Side-chain replacements in a minibinder for a YqcC-like protein

A phenylalanine on a target loop, met by two binder helices, marks this site on the YqcC-like domain-containing protein from Alteromonadales.

Target sequence: MAELLQQLETELKNQNLWQTEQPNEQALASTLPFCVDTLSMAQWLQFVFLPIMQDLIEQRRELPEAIAISPMAEEVYRHELTQRAPLIQILRTIDVC

Starting 76-residue minibinder: PLREAYRILAEYEGKLRAIENSPDSELLYGTLSELENRLKEAKVEQGISDEDFKIFVQIHATPIVMLIYERHLALQ

The two are predicted to dock like this:
Amino acid sequence: MAELLQQLETELKNQNLWQTEQPNEQALASTLPFCVDTLSMAQWLQFVFLPIMQDLIEQRRELPEAIAISPMAEEVYRHELTQRAPLIQILRTIDVC
Amino acid sequence: PLREAYRILAEYEGKLRAIENSPDSELLYGTLSELENRLKEAKVEQGISDEDFKIFVQIHATPIVMLIYERHLALQ
Repeated sequence: MAELLQQLETELKNQNLWQTEQPNEQALASTLPFCVDTLSMAQWLQFVFLPIMQDLIEQRRELPEAIAISPMAEEVYRHELTQRAPLIQILRTIDVC
Repeated sequence: PLREAYRILAEYEGKLRAIENSPDSELLYGTLSELENRLKEAKVEQGISDEDFKIFVQIHATPIVMLIYERHLALQ
């Protein structure tokens, strides 16, 4: 898993989806359920998913099973699947790990 | 400790998939709000820690919710 998370970070950077500034606190604490209106998928991967997974690995805690991230990515990037294919493949590998 | 939370999420995944092709945004947001409230109630009833609840919501619930939300936006 740790290698896959590093590959994910690298690919987000390669595709210019990685940002240096964190979303503001209001975006991270959205009033709508699950931050669906305030965070992009790339922001969720960078500022929510990766930190949580890395913390679990550092704590030697059991990792989540059967995560469904690649279907979300396929829908979000449905108009640019060819360009996003390397990113989506990493997420597919994470989903089954 | 998380079994009830997983059961609630599975129930609402079914409800959300049943409406994923609907243009009705109020129905979608109402269903999402019910899910959030049901999960918060289960957190209290089952004594789920803040940390474990955050992990559950952000890792297991959010991908399903965002997928349905993105499909809803595609219909607009």

All structures, and all judgments of stronger, weaker or unchanged binding, are computed rather than measured. Each variant is built on and compared with the running best, initially the starting design. Residues belong to the binder unless marked as the target's.

1. What does Leu35Asp/Pro63Val do? Result: It is predicted to impair binding severely and is dropped. Leu35 in helix 2 ordinarily meets target Phe34, and Pro63 in helix 3 meets target Trp44, but the variant cannot be placed reliably. A charge beside an aromatic ring, the loss of proline, or both could be responsible.

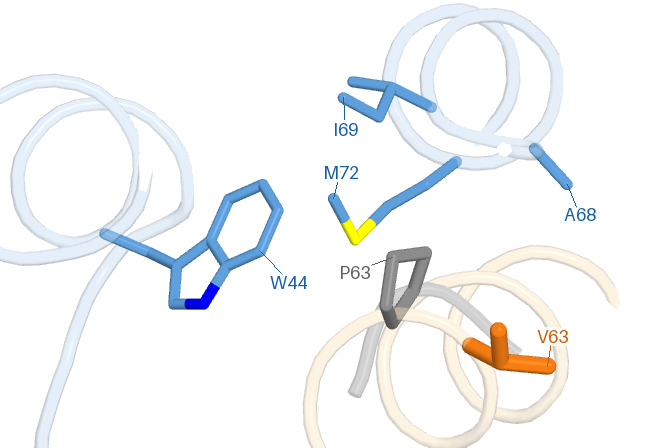
Pro63Val overlaid on the earlier pose, with the old side chain gray, the new one orange, and target Trp44, Ala68, Ile69 and Met72 blue. Throughout, dashed lines are the polar contacts of just the one model drawn; the description keeps to bonds found in a majority of the models.

2. How does Val65Ile, in helix 3, compare? Result: The score is about level, and valine stays. Both side chains rest against target Phe34, suggesting that the extra carbon fits but adds little.

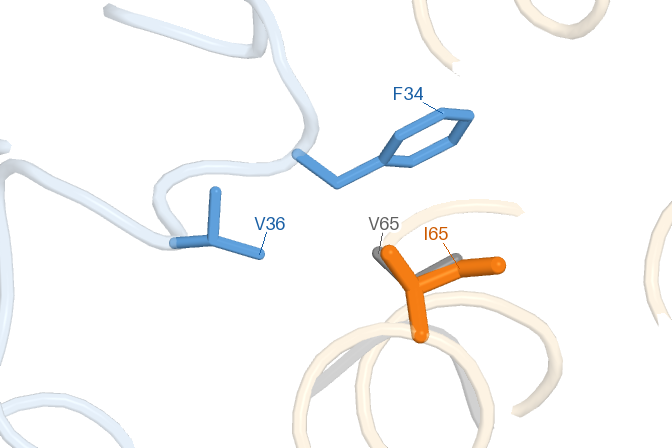
Val65Ile beside target Phe34 and Val36.

3. What follows from Gln58Trp in helix 3? Result: Predicted binding is essentially unchanged, so glutamine remains. Glutamine contacts target Val48 and Ile52, whereas tryptophan reaches target Cys35, Leu39, Trp44 and Val48, with a backbone hydrogen bond to Trp44. Broader contact brings no evident benefit here.

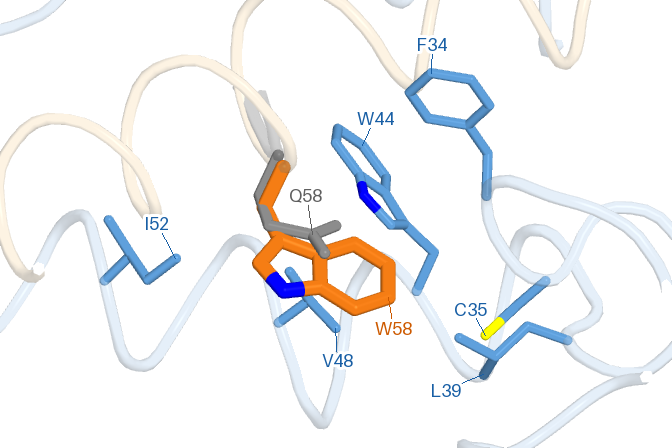
Gln58Trp among target Cys35, Leu39, Trp44, Val48 and Ile52.

4. How does Leu67Tyr/Ile68Phe fare in helix 3? Result: The pair is predicted to improve binding and becomes the running best. Like leucine, Tyr67 lies against target Pro71, Met72 and Glu75, and its ring may cover them more fully. Position 68 has no lasting target contact before or after, though an indirect contribution is possible.

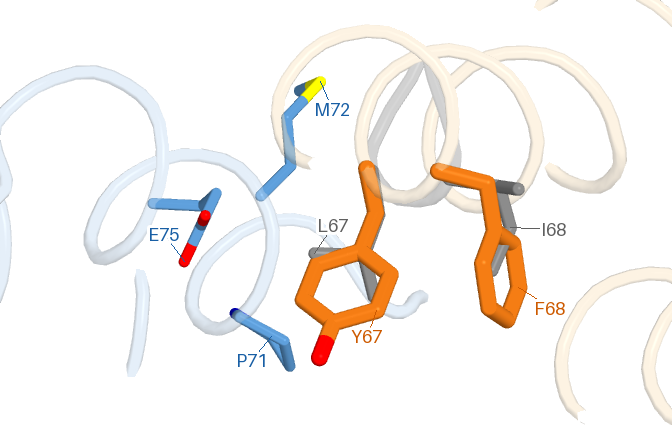
Leu67Tyr/Ile68Phe with target Pro71, Met72 and Glu75.

5. What is the effect of Ile59Ala/Tyr69Phe in helix 3? Result: Inferior by the score, it is set aside. Ile59 nestles among target Phe49, Ile52, Pro64 and Ile67, a hydrophobic patch that alanine only grazes. Since Phe69 preserves the contact with target Val36, lost packing at 59 is the likelier cause.

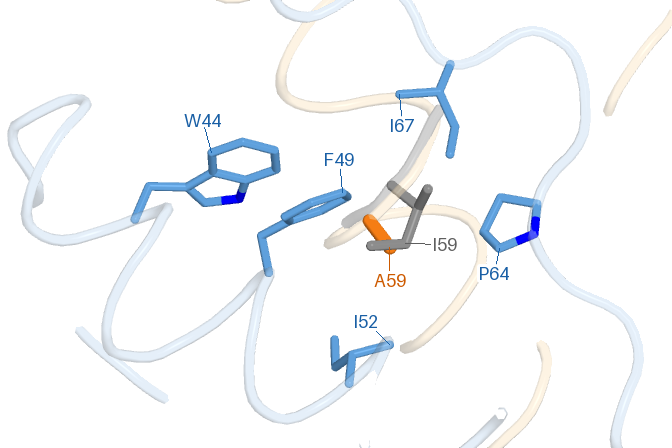
Ile59Ala facing target Trp44, Phe49, Ile52, Pro64 and Ile67.

6. What happens with Tyr67Ser? Result: Serine is predicted to destabilize the complex, so tyrosine stays. Packing against target Pro71, Met72 and Glu75 gives way to a hydrogen bond with that methionine's backbone. The bond apparently cannot make up for the surface a larger side chain covers.

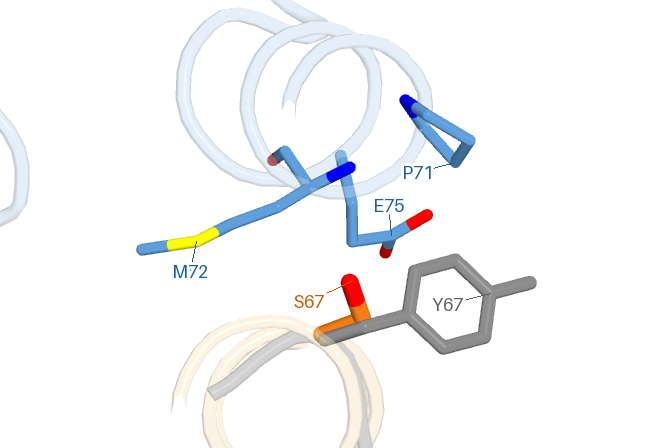
Tyr67Ser beside target Pro71, Met72 and Glu75.

7. Where does Glu36Lys/Arg71Pro rank? Result: It is far inferior by the score and is discarded. In helix 2, Lys36 keeps glutamate's contact with target Pro33, loses target Phe34 and hydrogen-bonds to the backbone of target Thr31. Pro71 still touches target Glu75 but, lacking an amide hydrogen, may disrupt helix 3. Either replacement could account for the fall.

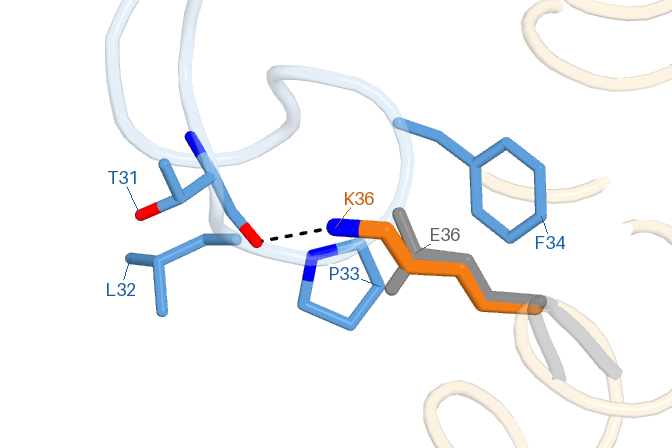
Glu36Lys along target Thr31, Leu32, Pro33 and Phe34.

8. What does Leu35Ala do? Result: Alanine is predicted to stabilize the complex and joins the running best. It retains leucine's contact with target Phe34, while Leu32 gains contact with that ring and Val65 with target Val36. A smaller side chain may let the target loop settle more snugly.

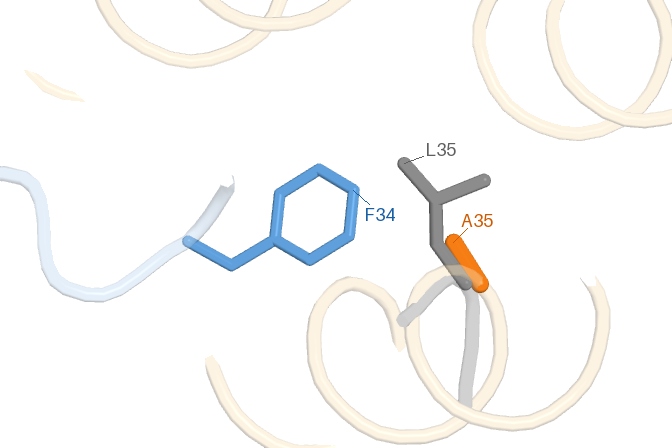
Leu35Ala next to target Phe34.

9. How does His60Val, in helix 3, fare? Result: Superior by the score, it is carried forward. Both residues lean on target Pro64, but Tyr6 in helix 1 now touches target Glu65 and hydrogen-bonds to its backbone. Compact, nonpolar valine may suit the proline while letting helix 1 approach.

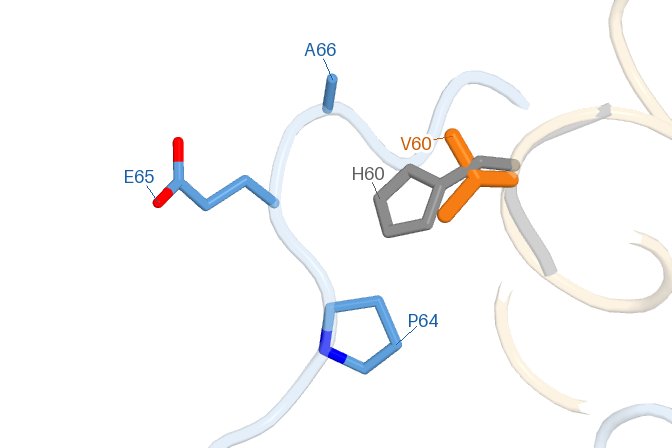
His60Val near target Pro64, Glu65 and Ala66.

10. What comes of Pro63Glu? Result: The replacement is predicted to destabilize the complex greatly and is rejected. Proline sits against target Trp44 and Ile69; with glutamate, the binder shifts and the new side chain merely brushes target Ala66 and Ile67. Gln58, Ile59 and Arg71 also lose contacts. This hydrophobic spot probably cannot accommodate a longer, charged group.

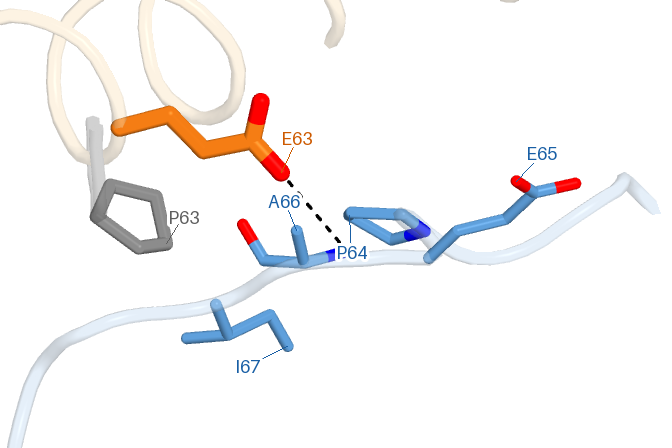
Pro63Glu, with the old binder overlaid on the new pose, near target Pro64, Glu65, Ala66 and Ile67.

11. How does Leu32Phe/Tyr69Val compare? Result: Predicted stability is about the same, and the running best stands. In helix 2, Phe32 keeps target Pro33 but loses Phe34; Val69 keeps target Val36 but loses the target's Leu32 and Asp37. Gains elsewhere, including a salt bridge from Glu70 to target Arg78, may compensate.

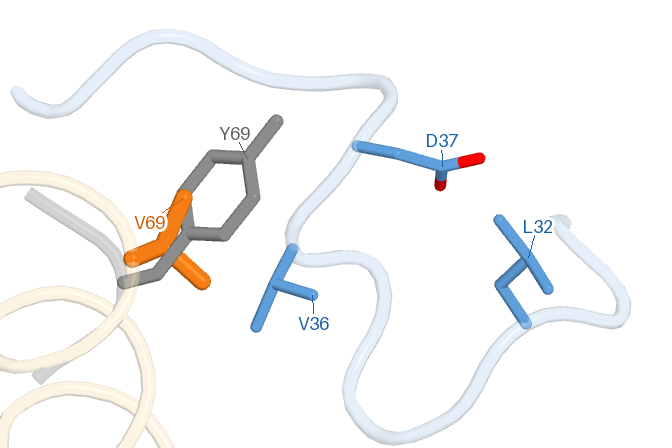
Tyr69Val with target Leu32, Val36 and Asp37.

12. What about Tyr69Ile alone? Result: It roughly ties by the score and is not adopted. Of tyrosine's partners, only target Val36 remains, and the bridge from Glu70 to target Arg78 appears again. An aromatic ring seems optional here.

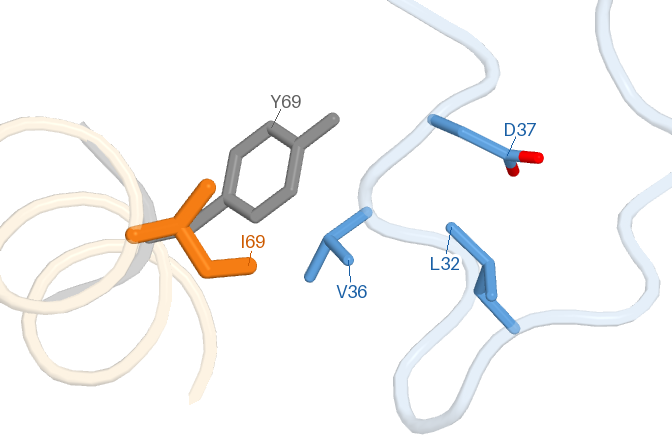
Tyr69Ile with target Leu32, Val36 and Asp37.

13. What does Leu32Gly/Leu39Phe/Pro63Ala do? Result: It is predicted to impair binding sharply and is dropped. No dependable bound arrangement emerges. Previously, both helix 2 leucines meet target Phe34, and Pro63 meets target Trp44 and Ile69. Glycine may loosen the helix, phenylalanine may crowd the loop and alanine may fit poorly, but these effects cannot be separated.

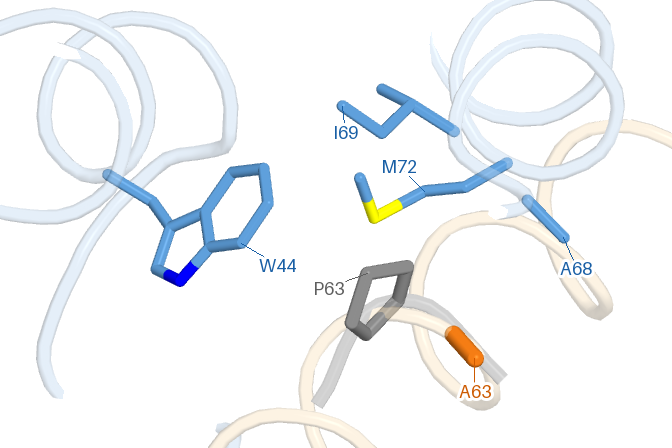
Pro63Ala overlaid on the earlier pose, with target Trp44, Ala68, Ile69 and Met72.

14. Where does Tyr6Lys/Leu32Val rank? Result: With predicted binding about even, neither replacement is kept. Lys6 trades tyrosine's packing and hydrogen bond at target Glu65 for a salt bridge, perhaps of similar worth. Val32 still meets target Pro33 and Phe34, although that ring exchanges Ala35 and Glu36 for Ala61 and Thr62 as partners.

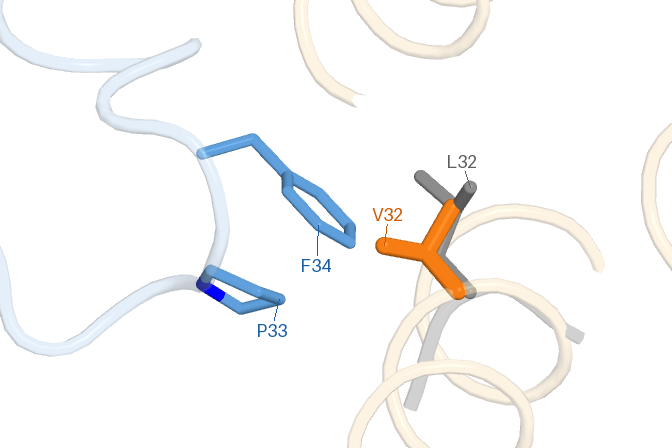
Leu32Val against target Pro33 and Phe34.

15. How does Lys54His/Thr62Leu/Arg71Ala, all in helix 3, fare? Result: The variant is superior by the score and becomes the running best. His54 skims target Ile52, where lysine has no lasting contact. Leu62 only brushes target Phe34 and Trp44, whereas threonine packs against the latter. Ala71 still touches target Glu75 but gives up the salt bridge. These contacts do not explain the gain.

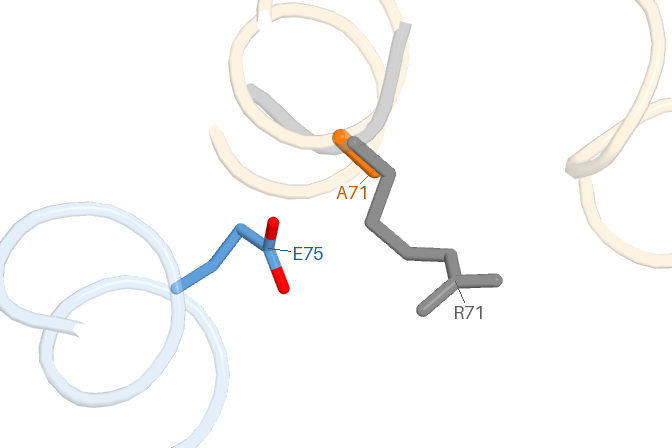
Arg71Ala beside target Glu75.

16. What follows from Glu36Tyr/Gln58Tyr/Pro63Leu? Result: Far inferior by the score, it is discarded. The running best has Glu36 on target Pro33 and Phe34, Gln58 on target Trp44 and Val48, and Pro63 on target Trp44 and Ile69; the variant's placement is uncertain. Losing proline fits the earlier pattern, though either bulky tyrosine could contribute.

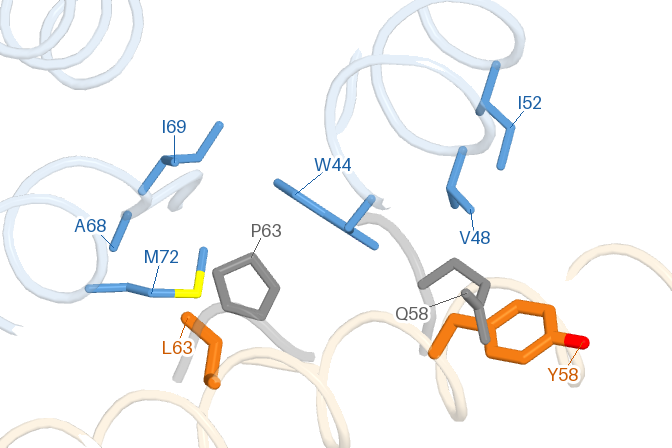
Gln58Tyr/Pro63Leu overlaid on the earlier pose, with target Trp44, Val48, Ile52 and Ile69.

17. What is the effect of Gln58Asn/Glu70Tyr/Ala71Arg? Result: Predicted binding holds roughly steady, leaving the running best in place. Asn58 reproduces glutamine's contacts. Farther along helix 3, Tyr70 keeps target Val76, adds target Met72 and hydrogen-bonds to the backbone of target Met41, while Arg71 restores the salt bridge to target Glu75. Packing lost by Pro63 and Met66 may offset these additions.

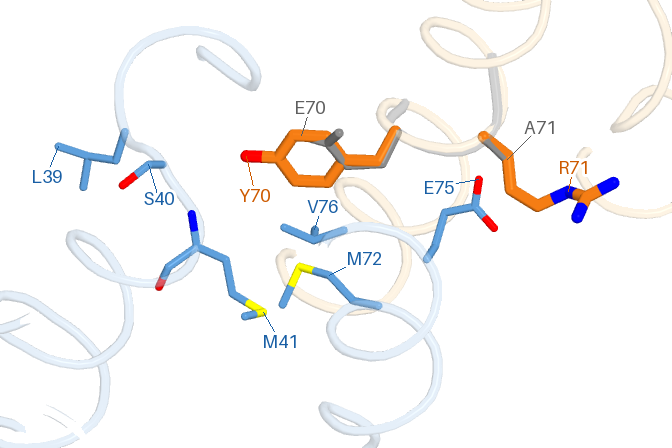
Glu70Tyr/Ala71Arg near target Met41, Met72, Glu75 and Val76.

The overall best is variant 15, which carries Leu35Ala/Lys54His/His60Val/Thr62Leu/Leu67Tyr/Ile68Phe/Arg71Ala. It is far superior to the start by the score, and its interface is predicted with confidence.

Final sequence: PLREAYRILAEYEGKLRAIENSPDSELLYGTLSEAENRLKEAKVEQGISDEDFHIFVQIVALPIVMYFYEAHLALQ

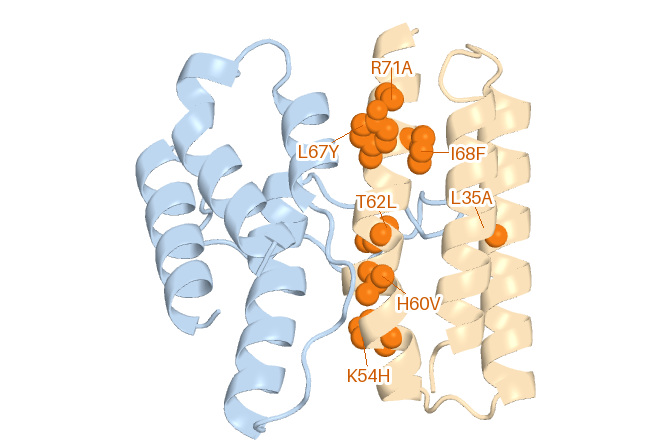
The final complex, with the target pale blue, the binder pale orange and side chains that differ from the start as orange spheres.

For this target, the predictions favor a largely hydrophobic face on helix 3. Pro63 belongs against target Trp44 and Ile69: every variant lacking it ranks far lower, although only glutamate is tested alone. Position 59 appears to need nonpolar bulk for the patch around target Phe49. Position 67 favors a large side chain such as tyrosine over target Pro71, Met72 and Glu75, and position 60 favors valine over histidine.

Around target Phe34, the predictions favor a small alanine at 35, accompanied by Leu32, Glu36, Leu39, Val57 and Val65. Glu51 and Asp52 pair with target Arg61, though their contribution is untested. Positions 6, 32, 58, 65 and 69 accept some alternatives, and extra contacts or salt bridges do not reliably improve predicted binding. The changes to avoid are replacing Pro63, shrinking 67 to serine and, less certainly, shrinking 59, placing a charge at 35 or introducing proline at 71.